Engineer: The surface this nanobody covers is a patch of strands, loops and short helical stretches, rich in aromatic side chains, on a ricin B lectin domain-containing protein from Yersinia.

The target sequence is: MYKEFNKFSTTKLIAFISIAVLTNQTFAANNIYDSIYNVSHGALIYSHNNGANQYLWADYAHNLAGKWEPNANWKIIYNQDGTVSFANKKSGLCIEHYGTGYQIVENKCTKNHAKQRFNFELVDTGATLIKFSHNEECIYMHSGNFYYSIYSDVCDKKRKIFTGLSSPL

The starting nanobody is: EVQLVESGGGLVQPGGSLRLSCTASGMINNIAAAGWYRQAPGNQRELAATIILADRTKYADSVKGRFTISRDKNTVYLQMNSLKPEDTAVYYCHLLVVERYGEEVDYWGQGTQVTVSS

The predicted pose of the binder on its target:
Amino acid sequence: MYKEFNKFSTTKLIAFISIAVLTNQTFAANNIYDSIYNVSHGALIYSHNNGANQYLWADYAHNLAGKWEPNANWKIIYNQDGTVSFANKKSGLCIEHYGTGYQIVENKCTKNHAKQRFNFELVDTGATLIKFSHNEECIYMHSGNFYYSIYSDVCDKKRKIFTGLSSPL
Amino acid sequence: EVQLVESGGGLVQPGGSLRLSCTASGMINNIAAAGWYRQAPGNQRELAATIILADRTKYADSVKGRFTISRDKNTVYLQMNSLKPEDTAVYYCHLLVVERYGEEVDYWGQGTQVTVSS
Repeated sequence: MYKEFNKFSTTKLIAFISIAVLTNQTFAANNIYDSIYNVSHGALIYSHNNGANQYLWADYAHNLAGKWEPNANWKIIYNQDGTVSFANKKSGLCIEHYGTGYQIVENKCTKNHAKQRFNFELVDTGATLIKFSHNEECIYMHSGNFYYSIYSDVCDKKRKIFTGLSSPL
Repeated sequence: EVQLVESGGGLVQPGGSLRLSCTASGMINNIAAAGWYRQAPGNQRELAATIILADRTKYADSVKGRFTISRDKNTVYLQMNSLKPEDTAVYYCHLLVVERYGEEVDYWGQGTQVTVSS
């Protein structure tokens, strides 16, 4: 590819246009999955694949390896308004806000669903907040005994709520 | 409100098998752990087996290799093989449910008797 250009968001080189652009779009659509993790402890958001309107959870990569790998992989959907949505590789469902303080769910991906849209906010440590677009709430992980639940709440940068995107599990 | 319905207990000869089941009505999507505790006469209630999140399991040493826990949505099963007289106890279904802001709530079944006797 004379234009690794679009695949890696690099702009260092003069882009050649036609074939590489089409290939990049196809490649991005087919092969770009990410894991979503908490930067403090590394637990990954994953789906149990139990149907629509079910809660999401988080666990460590070593517990998810093998059977649960696709359940921890998320496709980033780029919306026209500049927000993103996250579609699960296994369930095909999108991360969705349920209610403040309640666990976050997954539901059928819907093009104009305000509660499935997110913005990224880079903080001064280089970490990222993943924020619901409709109400500005952040994703939190609560550490239980041997598990992590995820829920939404008002963002507080002091509460180690920072997330990251990483290569697929 | 979660209601637990247990079944599968009873009397069995040593070396026999039983399968316990426990079905949660109501909230089924916020279960962090589901499992079985047991209490023999004169003893404290102890963990027998639990499944954490989707499929991570823990067993008491005394039942490893003989008991198998599994979960299908809102139902948890305990397959008990090669039963011994010391497995005689009341078996309680247990759910750990996560509420708002991560608050944990325990739900217990009423218990089902398992008796292993000639």

Analyst: Structures and binding effects alike are computed here, with nothing measured. Numbering runs sequentially along each chain, without an antibody scheme. Substitutions are always in the binder, and each candidate is compared with the parent sequence, the best design so far.

Engineer: Take I52R/D55T/V98G. In CDR2, I52 rests on the target's F146, and D55 engages its K67 and W68. In CDR3, V98 lies against its W57, Q103 and Y147.

Analyst: That scores far below the parent sequence, with no reliable pose predicted. Removing hydrophobic packing and a salt bridge together may be too much.

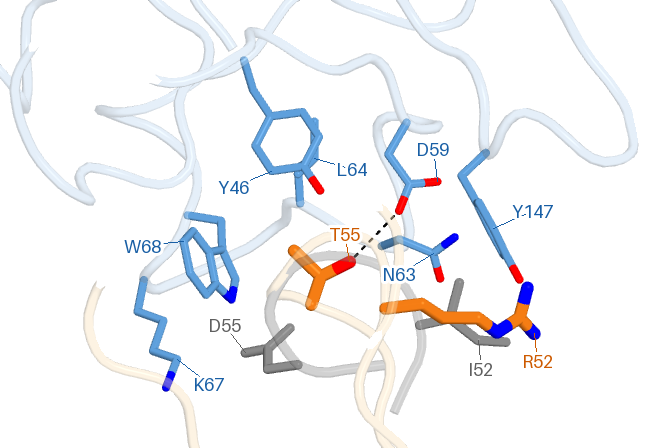
D55T and I52R are shown near the target's Y46, K67, W68 and Y147, with old side chains gray, new ones orange and target residues blue. Dashes in these pictures mark polar contacts in a single prediction; the text follows the consensus of the predictions, so the two can differ.

Engineer: What about R100E/G102E/E104R in CDR3? These positions hydrogen-bond to the target's T100 backbone, H142 and Y147, respectively.

Analyst: Again the score falls far below, and the pose is uncertain. Reversing charges while enlarging a glycine plausibly disrupts the loop.

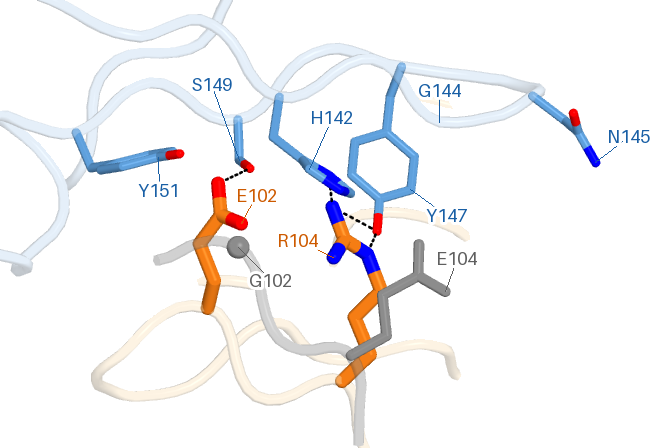
E104R and G102E are shown with the target's H142, Y147 and Y151.

Engineer: And I31V/I52V/V98D? I31, in CDR1, grazes the target's W57, while I52 and V98 sit on its aromatic rings.

Analyst: This candidate scores below the parent sequence. The new valines keep the old contacts, and D98 hydrogen-bonds to the target's S149. Burying a charge beside W57 and Y147 probably costs more than that bond returns.

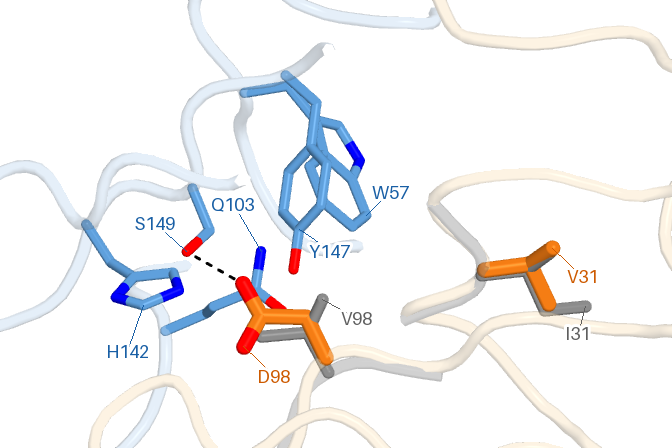
V98D and I31V appear beside the target's W57, Y147 and S149.

Engineer: Consider N29R/I31L/E104D. N29 bonds to the target's N53 backbone and touches Q54 and Y55, I31 brushes W57, and E104 bonds to Y147.

Analyst: It scores level. All three replacements keep those contacts, which may explain the tolerance. The starting design remains the parent sequence.

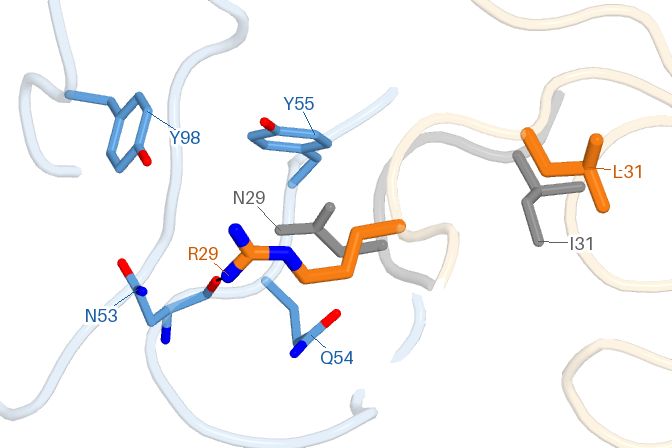
N29R and I31L are drawn with the target's N53, Q54 and Y55.

Engineer: How does A32P/A33Y fare in CDR1? A32 meets the target's W57 and Y147, and A33 has no stable partner.

Analyst: It scores above the parent sequence and replaces it. P32 keeps alanine's contacts, Y33 reaches the target's F146, and the binder's I28 settles against Y55 and Y98. Added aromatic packing and a stiffer loop could both contribute.

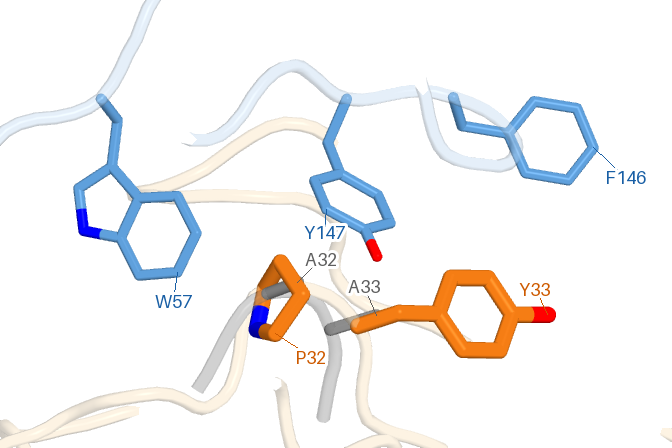
A32P and A33Y are shown with the target's W57, F146 and Y147.

Engineer: Then P32V/A54D/E104L? P32 contacts the target's W57 and Y147, A54 in CDR2 touches H48 and W68, and E104 bonds to Y147.

Analyst: The score lands far below, without a dependable pose. A charge against tryptophan or the loss of glutamate's hydrogen bond could be responsible, as could losing proline.

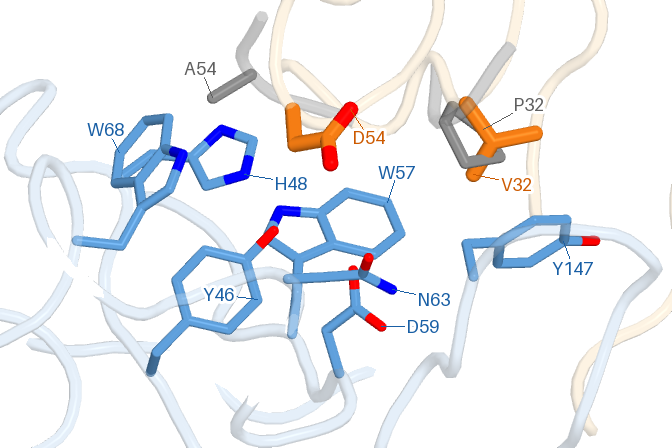
A54D and P32V appear near the target's H48, W57, W68 and Y147.

Engineer: What of A54L/E99R/Y101K? A54 touches the target's H48 and W68, and E99 has no steady partner. Y101 pairs backbones with the target's G101 and lies against D153.

Analyst: This one scores above and becomes the parent sequence. L54 nestles among the target's Y46, N63, L64 and W68, and its backbone bonds to H48. K101 keeps the backbone pairing and adds a salt bridge to D153, while R99 stays free. Better filling and charge pairing are both plausible causes.

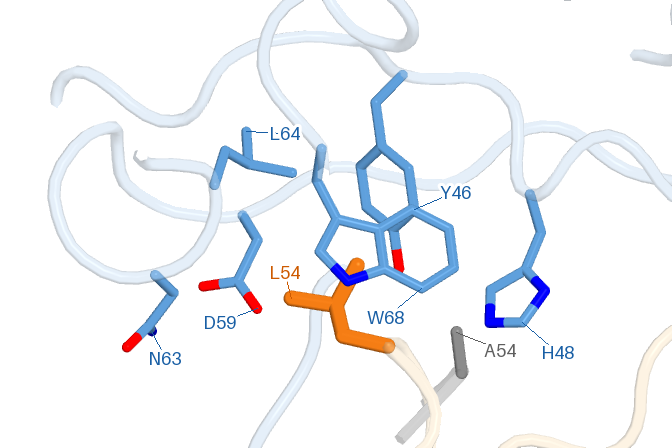
A54L is drawn among the target's Y46, H48, N63, L64 and W68.

Engineer: Now N30Y/E104R. N30 bonds to the target's N50 and Y55 backbone and touches W57, and E104 bonds to Y147.

Analyst: It scores far below the parent sequence. Y30 bonds to the target's H48, but R104 only skims Y147, and K101 loses its backbone pairing. CDR3 seems to be dislodged.

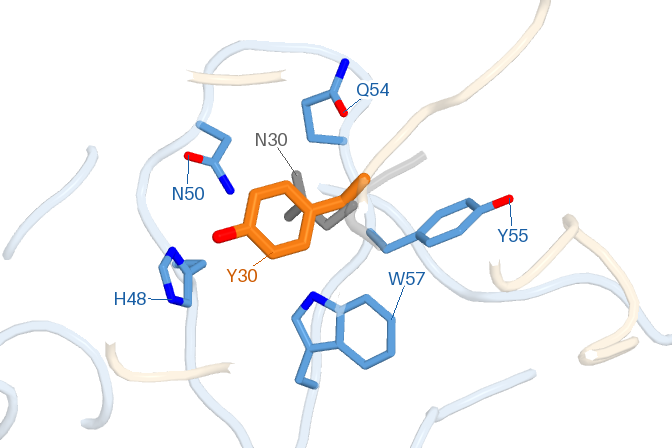
N30Y is shown with the target's H48, N50, Y55 and W57.

Engineer: And I52V/L53V/R56N, all in CDR2? I52 meets the target's F146, L53 spans H48, W57 and Y147, and R56 bonds to N63.

Analyst: The result is below the parent sequence. V52 keeps its contact, but V53 reaches only the target's Y147, and N56 has no lasting partner. The shorter side chains at 53 and 56 likely fall short of the surface.

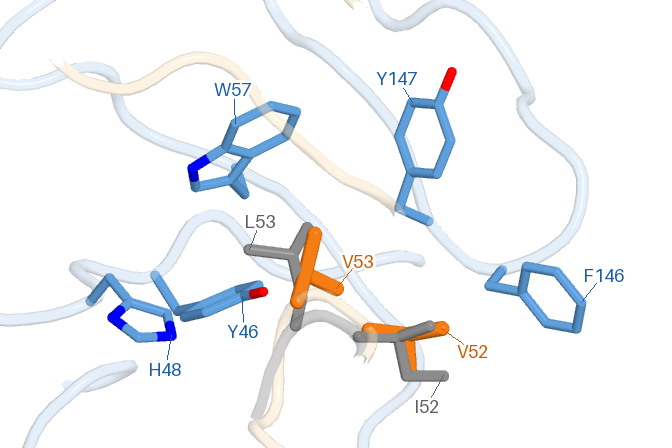
L53V and I52V appear with the target's H48, W57, F146 and Y147.

Engineer: How about N30T/L54Q/G102L? N30 bonds to the target's N50 and Y55, L54 fills the site by L64 and W68, and G102 grazes H142, S149 and Y151.

Analyst: That drops the score far below. T30 merely rests on the target's Y55, and polar Q54 bonds to H48 but leaves Y46, N63 and L64. L102 gains packing, yet its neighbors lose some against the target's G101, suggesting crowding.

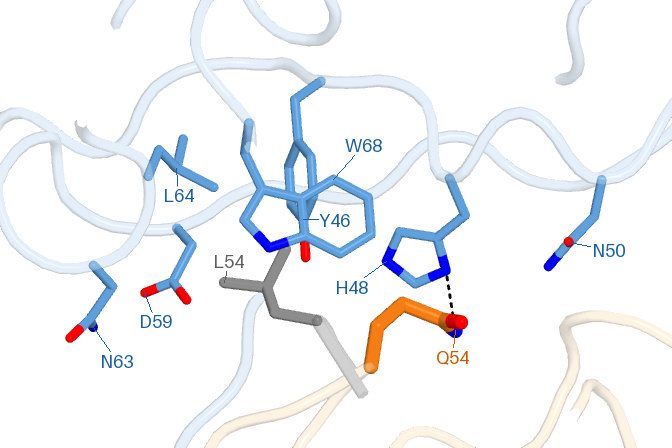
L54Q is drawn with the target's Y46, H48, L64 and W68.

Engineer: Take M27W/N30G/I31F in CDR1. M27 and I31 have no steady contacts, while N30 has its bonds to the target's N50 and Y55.

Analyst: It scores above the parent sequence and is carried forward. The new residues touch the target only lightly, and N30's bonds go, though N29 now pairs backbones with the target's Y55. The contacts hardly explain the gain, but glycine may let the loop settle differently.

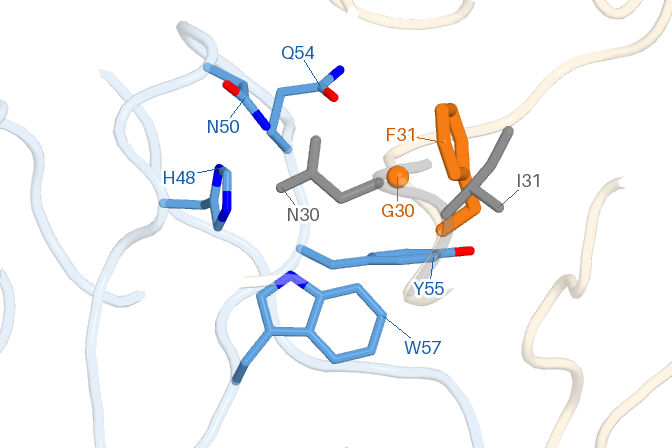
N30G and I31F are shown near the target's N50, Y55 and W57.

Engineer: What does L53I/V98P/K101Y do? L53 and V98 both contact the target's W57 and Y147, L53 also meets H48, and K101 pairs with D153.

Analyst: Its score is below the parent sequence. I53 loses the target's H48, P98 shifts to Y55, and Y101 cannot form the salt bridge. Each could reduce the predicted binding.

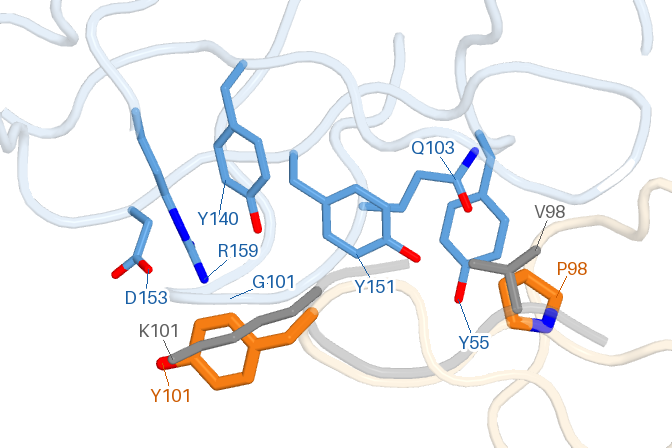
K101Y and V98P appear with the target's Y55, G101, Y151 and D153.

Engineer: And G30R/D55E/L96F? G30 skims the target's Q54, Y55 and W57, D55 rests on W68, and L96 in CDR3 grazes Y147.

Analyst: The candidate scores far below. E55 gains a salt bridge to the target's K67 and R30 touches Y55, but F96 has no stable partner and N29 loses its bonds to N53 and Y55. A large residue at 30 may displace CDR1.

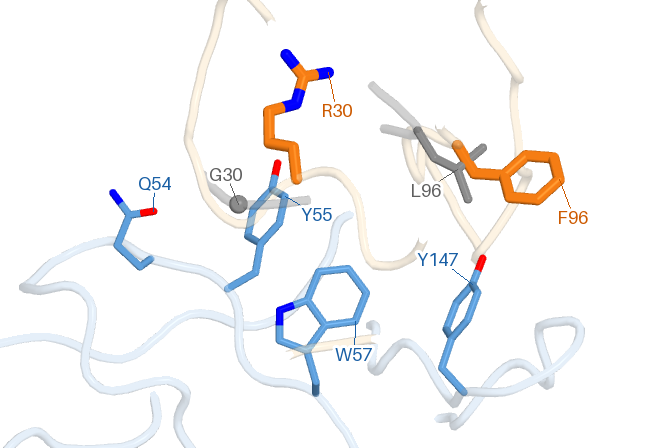
G30R and L96F are drawn with the target's Q54, Y55, W57 and Y147.

Engineer: Consider I28T/I52P/L54T. I28 brushes the target's Q54, I52 rests on F146, and L54 sits among Y46, N63, L64 and W68.

Analyst: This scores below the parent sequence. T28's backbone bonds to the target's Q54, but T54 keeps only Y46 and W68, and the binder's positions 32, 33 and 52 all leave F146. Lost hydrophobic packing is the likely cost.

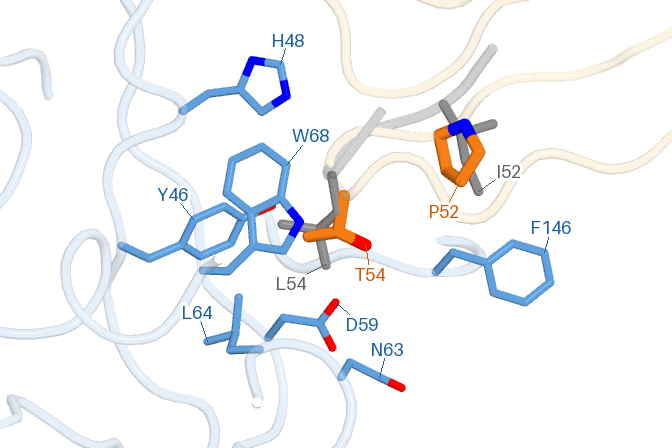
L54T and I52P are shown with the target's Y46, L64, W68 and F146.

Engineer: What about N29W/L54W? N29 bonds to the backbone of the target's N53 and Y55, and L54 occupies the site beside L64.

Analyst: The score is far below. W29 loses those bonds and rests on the target's Q54, while W54 lies against H48, N50 and W68, away from L64. Tryptophan may be too large for leucine's site.

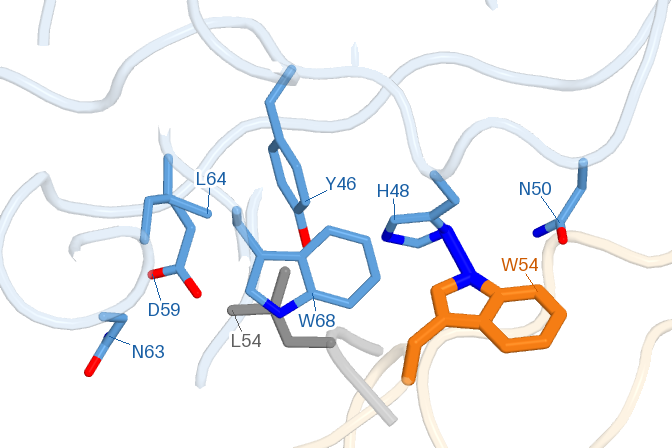
L54W appears with the target's H48, N50, L64 and W68.

Engineer: Then I52V/R100N/K101R? I52 contacts the target's F146, R100 bonds to the T100 backbone and lies on G101 and Y102, and K101 pairs with D153.

Analyst: It scores about even, so the parent sequence stays. V52 holds the target's F146, R101 preserves the salt bridge, and N100 touches only Y102. The bond to T100 appears dispensable in this combination.

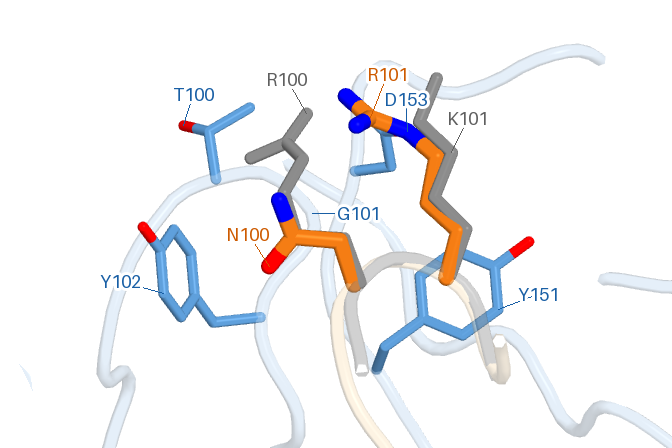
K101R and R100N are drawn with the target's T100, Y102 and D153.

Engineer: And R100Y/E104D? R100 lies along the target's T100, G101 and Y102, and E104 bonds to Y147.

Analyst: That one scores below. Y100 loses the bond to the target's T100, while D104 keeps Y147. Earlier candidates tolerate both D104 and that lost bond, so tyrosine itself may fit poorly, though the contacts do not settle it.

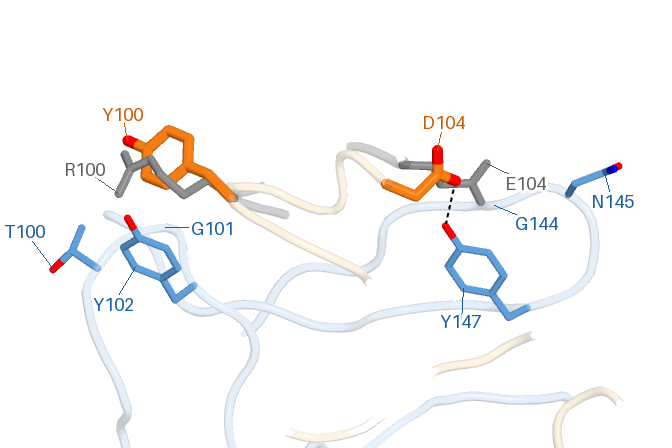
R100Y and E104D are shown with the target's T100, Y102 and Y147.

Engineer: How does I28Y/K101I compare? I28 grazes the target's Q54, and K101 meets G101, Y151 and D153.

Analyst: It comes in below the parent sequence. Y28 still only brushes the target's Q54. I101 keeps the backbone pairing and lies against H142 and Y151, but the missing salt bridge probably outweighs that packing.

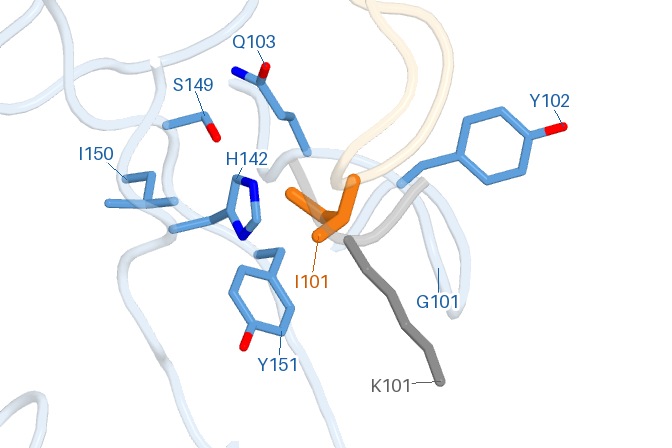
K101I appears with the target's G101, H142 and Y151.

Engineer: Which design is best overall?

Analyst: The one carrying M27W/N30G/I31F/A32P/A33Y/A54L/E99R/Y101K scores far above the start, with a confidently predicted interface.

Its sequence is: EVQLVESGGGLVQPGGSLRLSCTASGWINGFPYAGWYRQAPGNQRELAATIILLDRTKYADSVKGRFTISRDKNTVYLQMNSLKPEDTAVYYCHLLVVRRKGEEVDYWGQGTQVTVSS

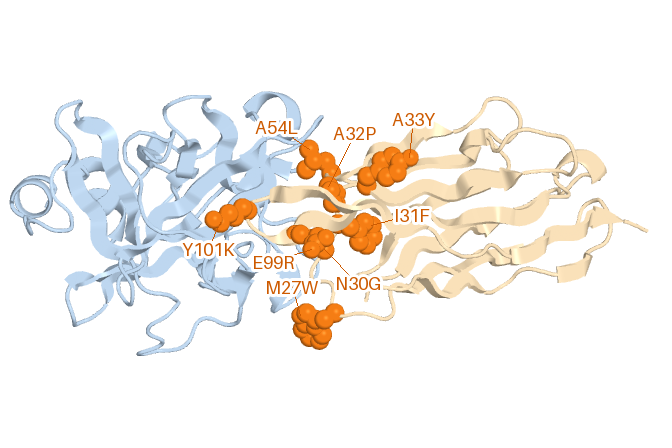
The final complex shows the target in pale blue, the binder in pale orange and side chains that differ from the start as orange spheres.

Engineer: So what does this target want from a binder?

Analyst: The predictions favor hydrophobic packing against its W57, F146 and Y147, supplied by the binder's P32, Y33, L53, V98 and isoleucine or valine at 52. They prefer leucine at 54, beside the target's L64 and W68, and lysine or arginine at 101, facing D153. Around that core, they favor glycine at 30, N29 bonding to the target's backbone, and an acidic residue at 104 bonding to Y147.

Candidates fare worse with polar or oversized residues at 54, a shortened 53, aspartate, glycine or proline at 98, bulk at 30 or 102, or loss of the charge at 101 or the acid at 104. These substitutions all come in groups, so each preference is an inference.